# Mutating a minibinder against a DUF4176 protein

Target, a DUF4176 domain-containing protein from Lactobacillales: MMKLLPIGTIIILENGTQELMITARYPLYDNEGEIGYFDYAGCLYPQGMTSEENYFFNQEDIKKVIFTGYESLEEIELRKNILEQIQTTSYKKINIKEALD

Starting binder, 93 residues: GKTITSIIKSKEDLQAVIDELKSIDGEVYAYGRSAKNVLKNFRSSGPKAKESAIRILESILKEAEEAAEEFGFDEEDWKDFFGNLIVTITVLN

In silico complex, binder last:
């Protein structure tokens, strides 16, 4: 089972070397008029959101998890609710190669 | 740039943000975040960000209206659907 990573997690993508920090989970994305989602959005680490740059990716696009974000009791409960939400969505998951600009 | 932040508690709130986006001249950076409902989160940047944000928000509105019709939303159900969605718009230039 893929474990949904918490906010603040730092990763490296399969096709990259830059460290990214997860800042959103299951963001909506406008894929050329069709609205879908990715598992994650992130920004460059340690720079943060210093520009309007956004990185969108899925669990399967992650090569390595460098640091797992803080998992409070609130995060554990939120994760359960998030996973329930995604089971019933009509939005489709977008593959990274379809959304790369 | 000018920054506008809106808390979405109803379909009227969401429609108002959509209308405001449509009225803005120029490029924007837009994002939405919800504490309870992650399938409301988005970030739109770049030259097409305004159009993308409008399309995303209109999609959220459509999902909300379909759910409201199917399940018969009262005021609390609308608030729960949006999950304290906050939309932030920064006008660039």

A binder loop spanning K36 to N41 lies against target Y26, L28, Y37, I82, Q85, I86 and T89. The binder's second helix meets a neighbouring patch that includes target D30, I35, S90 and Y91.

All structures and binding changes here are computed predictions, not measurements. Each candidate is made from, and compared with, the best design so far, called the template.

## 1. A35P

Is the binder predicted to bind worse after A35P than the template does?

Result: No, about the same. Binder A35, in a loop, only grazes target L78, and proline makes no lasting contact, so little seems to be at stake. The template stays.

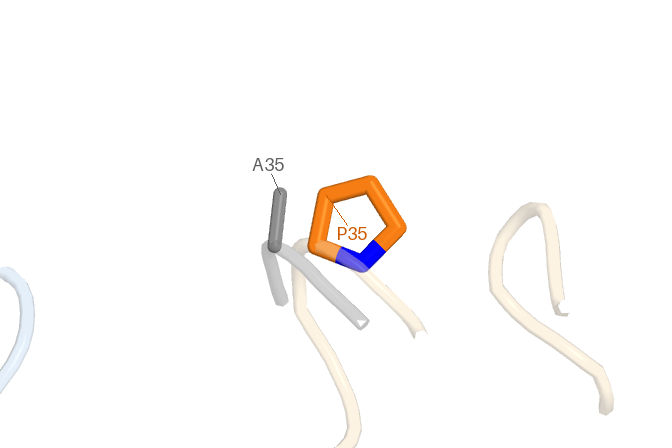
Close-up of A35P, old side chain gray and new orange, with no target residue (blue in other close-ups) near enough to draw. Dashes in these pictures mark polar contacts in a single prediction; the text counts only contacts that most of the models share.

## 2. V38H and L39K

Are V38H and L39K together bad news for predicted binding?

Result: Yes, bad news, and both are dropped. Binder H38 trades valine's contact with target Y26 for L78. Binder K39 hydrogen-bonds to target T88 but loses leucine's packing against Y37 and I86. Polar side chains probably suit this hydrophobic patch poorly, though neither mutation can be blamed alone.

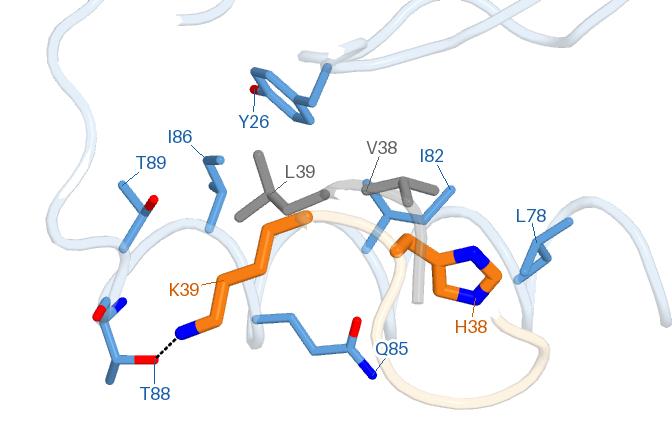
V38H and L39K with target Y26, L78, I82, Q85, I86, T88 and T89.

## 3. F42I

Which label fits the predicted effect of F42I: beneficial, detrimental or neutral?

Result: Detrimental, so the template stays. Binder F42, in the third strand, just brushes target L28, and isoleucine has no stable contact. Nearby, binder N41 gains contacts with target R25 and P27, but binder V38 leaves target Y26, and binder L39 trades target Y37 and T89 for Q85. The phenylalanine may help position the loop.

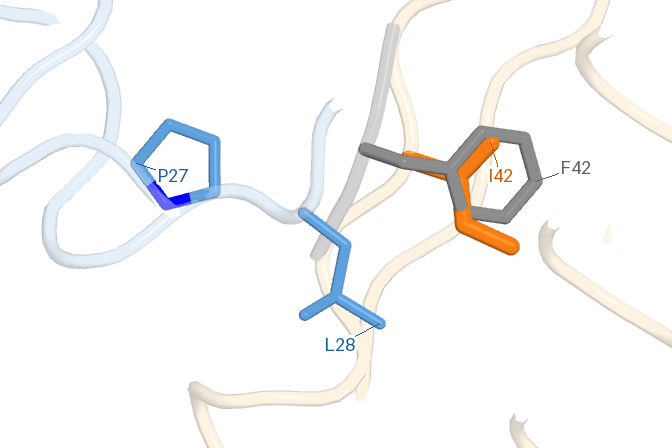
F42I with target P27 and L28.

## 4. F42K

Does F42K reduce predicted binding to the target?

Result: Yes, sharply, and F42 stays. This candidate cannot be placed reliably on the target. Losing a light touch on target L28 hardly explains that, so a charge in place of the ring may disturb the binder's own packing.

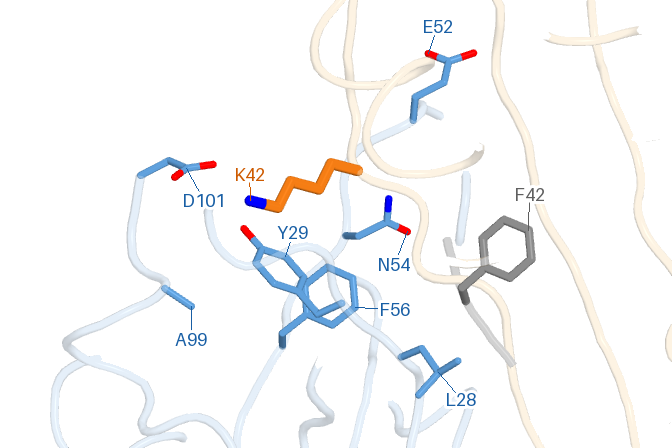
F42K laid onto the template's pose, with target residues including L28, Y29, N54 and F56.

## 5. N41R and F42L

Is the candidate with N41R and F42L predicted to improve on the template?

Result: No, it is a large step backward and is discarded. In the template, binder N41 forms a backbone-to-backbone hydrogen bond with target L28, which binder F42 also grazes. The candidate has no dependable pose, and the two mutations' effects cannot be separated.

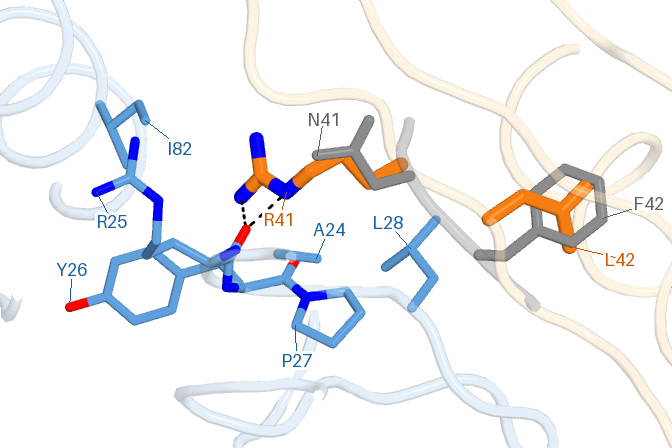
N41R and F42L with target A24, R25, Y26, P27, L28 and I82.

## 6. V38P

Is the binder expected to bind worse with V38P than the template does?

Result: No, better, and this becomes the template. Binder P38 keeps valine's packing against target Y26 and I82 and rests on Q85, although binder positions 36 and 38 lose their backbone hydrogen bonds to that glutamine. Binder L39 gains a backbone-to-backbone hydrogen bond with target Y26 and packing against L28 and Y91. Proline's rigidity plausibly holds the loop in a better-fitting shape.

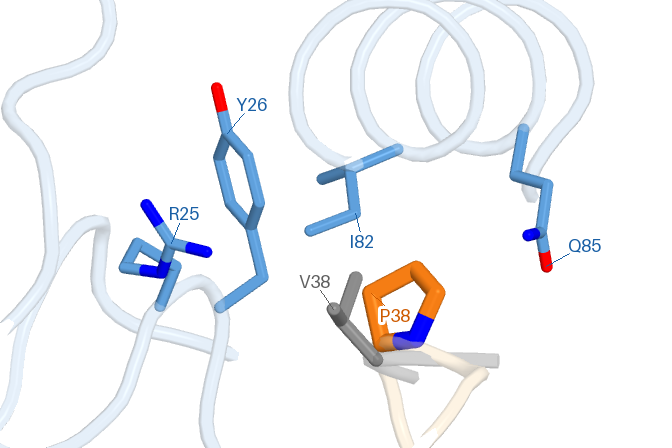
V38P with target R25, Y26, I82 and Q85.

## 7. P38E

Is P38E bad news for modelled binding?

Result: Yes, it is, so P38 stays. Binder E38 still meets target I82 and Q85 but leaves Y26. Binder L39 loses its backbone bond to target Y26 and its contact with L28, supporting the idea that proline organizes the loop.

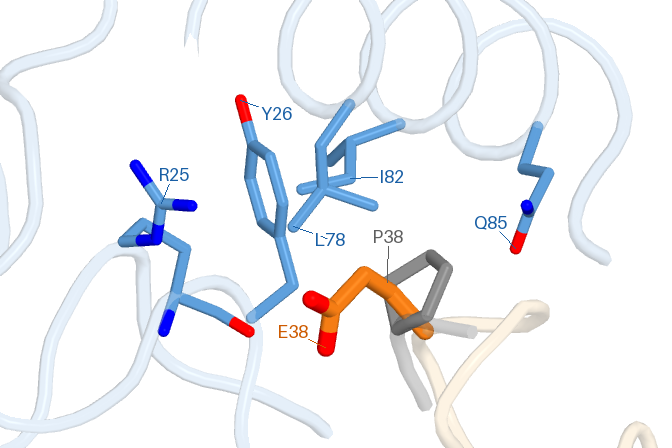
P38E with target R25, Y26, L78, I82 and Q85.

## 8. S52Q and R55K

Are S52Q and R55K together predicted to be beneficial, detrimental or neutral?

Result: Strongly detrimental, and neither is kept. On the template's second helix, S52 hydrogen-bonds to target D30, and binder R55 forms a salt bridge with the same aspartate. The candidate's placement is uncertain. Lysine preserves the charge, so side-chain geometry probably matters at one or both positions.

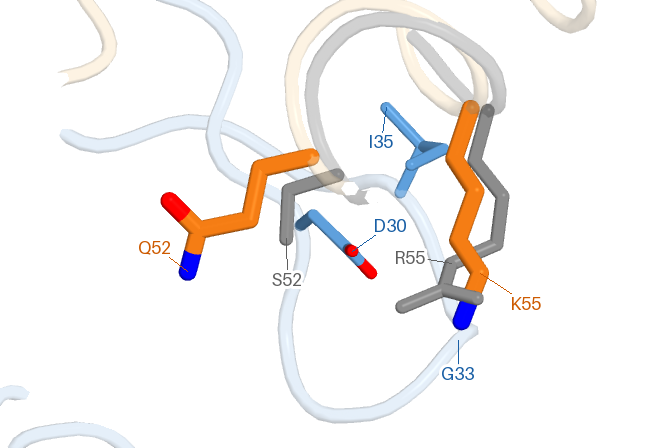
S52Q and R55K with target D30, G33 and I35.

## 9. N37T and S59M

Do N37T and S59M together reduce predicted binding?

Result: Yes, they reduce it, and both are dropped. Binder loop position 37 skims target Q85 before and after. On the helix, binder M59 keeps serine's packing against target I35 and Y91 but loses its hydrogen bond to Y91, while binder E63 switches its bond from target S90 to Y91. The missing hydroxyl is a possible cause, untested alone.

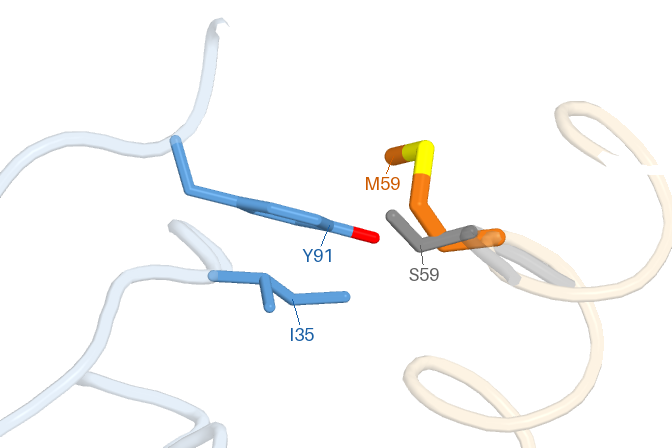
S59M with target I35 and Y91.

## 10. Y29W

Is the binder's Y29W mutation predicted to improve on the template?

Result: No, it is a step backward and is not kept. Binder Y29, in the second strand, rests against target S51, whereas tryptophan only brushes target E52. Binder L39 also loses its backbone bond to target Y26 and its contact with L28, suggesting that the larger ring shifts how the loop sits.

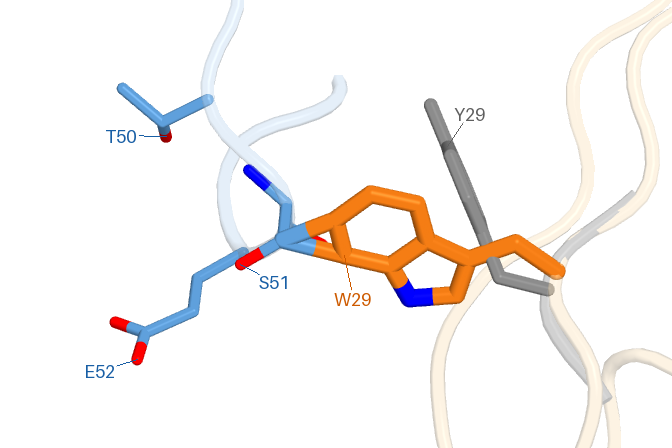
Y29W with target T50, S51 and E52.

## 11. N41H

Does N41H make a worse predicted binder than the template?

Result: No, a better one, which becomes the template. Binder H41 retains asparagine's backbone bond with target L28 and adds packing against A24 and P27. The flat ring appears to cover these small nonpolar residues well enough to outweigh binder R43's lost contact with target M49.

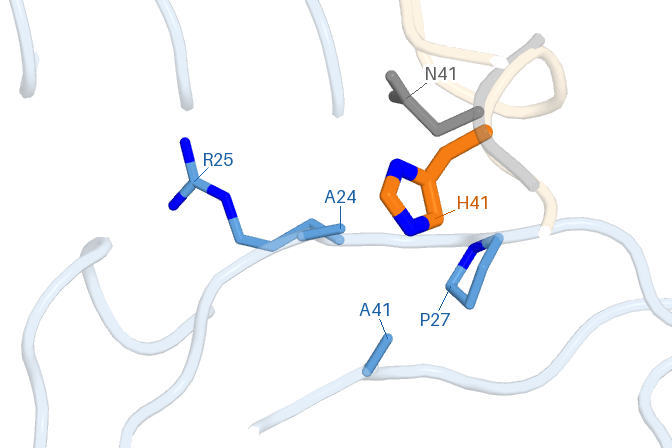
N41H with target A24, R25, P27 and A41.

## 12. A35S and L39F

Are A35S and L39F together bad news for computed binding?

Result: No, good news, and both enter the template. Binder S35 grazes target L78, as alanine does. Binder F39 keeps all of leucine's contacts and adds packing against target Y26. Binder P38 now reaches target I86, while binder R43 loses a hydrogen bond to target N54. Fuller packing of this aromatic-rich pocket is a plausible reason, but neither mutation is tested alone.

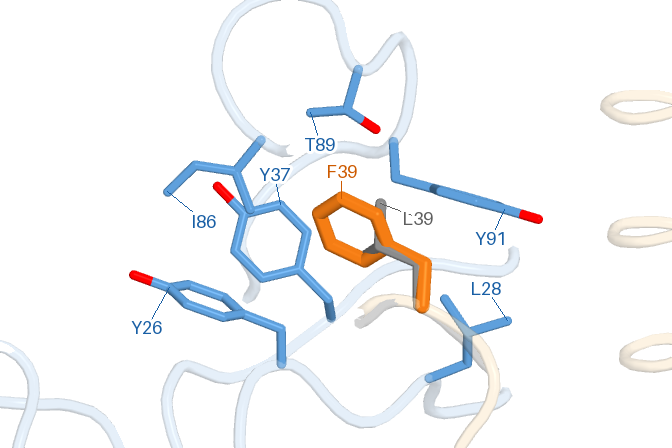
L39F with target Y26, L28, Y37, I86, T89 and Y91.

## 13. F39Y

Which label does the prediction give F39Y: beneficial, detrimental or neutral?

Result: Severely detrimental, so F39 stays. Binder Y39 touches only target Y26, losing the backbone bond to it and the packing against L28, Y37, I86, T89 and Y91. The pocket apparently cannot accommodate the added hydroxyl.

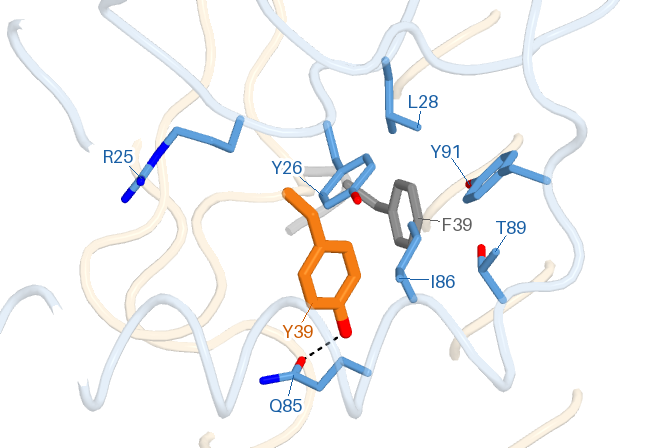
F39Y with target residues including Y26, L28, I86, T89 and Y91.

## 14. R55Q

Is R55Q expected to reduce binding to the target?

Result: Yes, greatly, and R55 stays. Binder R55 forms a salt bridge with target D30 and lies against G33. Neutral glutamine cannot make that bridge, and no reliable pose emerges, suggesting that the arginine anchors the helix.

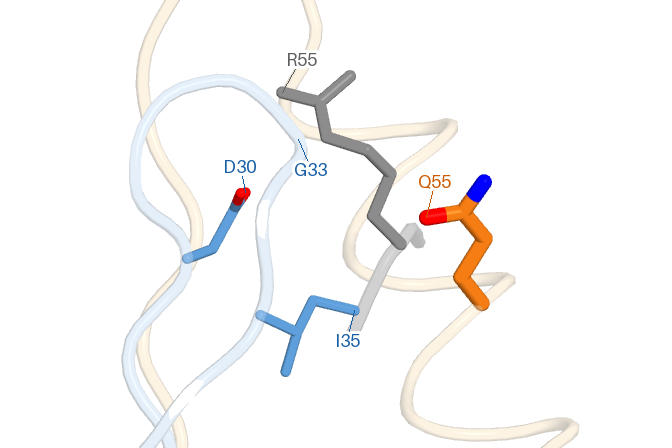
R55Q with target D30, G33 and I35.

## 15. S35L

Is the S35L candidate a predicted improvement on the template?

Result: No, a step backward, so S35 stays. Serine and leucine at this binder loop position both make only glancing contact with target L78. The contacts do not explain the decline.

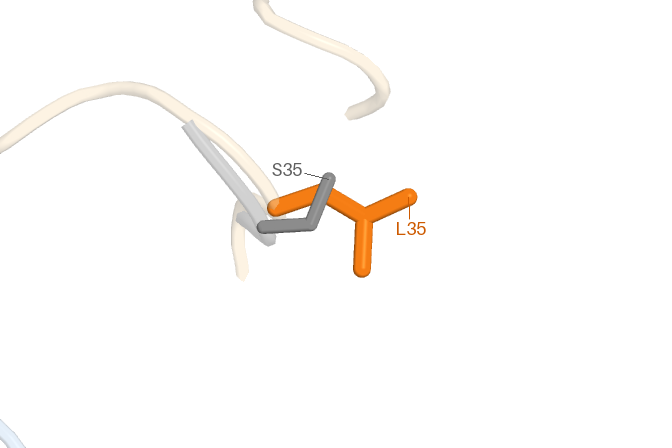
S35L, with no target residue close enough to draw.

## 16. K36V and S59Y

Is the binder predicted to bind worse after K36V and S59Y than the template does?

Result: Yes, far worse, and neither is kept. In the loop, binder V36 loses a faint contact with target I82. On the helix, binder Y59 lies against target I35 and Y91 but lacks serine's hydrogen bonds to Y91. A bulky side chain may fit poorly there, though the two mutations are not separated.

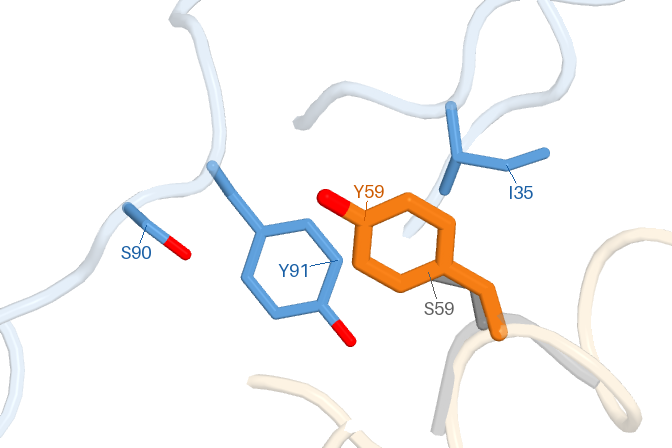
S59Y with target I35, S90 and Y91.

## The final design

The best design carries A35S, V38P, L39F and N41H. It is predicted to bind far better than the starting binder, and its interface is modelled with confidence.

Final sequence: GKTITSIIKSKEDLQAVIDELKSIDGEVYAYGRSSKNPFKHFRSSGPKAKESAIRILESILKEAEEAAEEFGFDEEDWKDFFGNLIVTITVLN

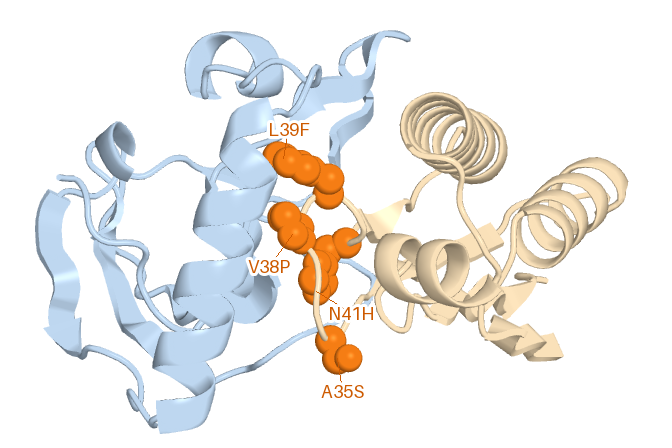
The whole final complex, target pale blue and binder pale orange, with side chains that differ from the start as orange spheres.

## What this target wants

In the binder loop, the predictions favor rigid P38 against target Y26, I82, Q85 and I86, and a hydrophobic side chain at binder position 39, phenylalanine in the best design, in the pocket of target Y26, L28, Y37, I86, T89 and Y91. They also favor the ring of binder H41 over target A24 and P27. Backbone hydrogen bonds to target Y26 and L28 accompany this packing.

On the binder helix, they favor keeping positively charged R55 and small, polar S52 beside target D30, and the compact hydroxyl of binder S59 beside target Y91, although both serines are changed only in paired mutations.

The predictions argue against giving the binder glutamate at 38, tyrosine and probably lysine at 39, tryptophan at 29 or leucine at 35. They also favor leaving binder F42 alone: it scarcely meets the target, yet every candidate that replaces it fares worse.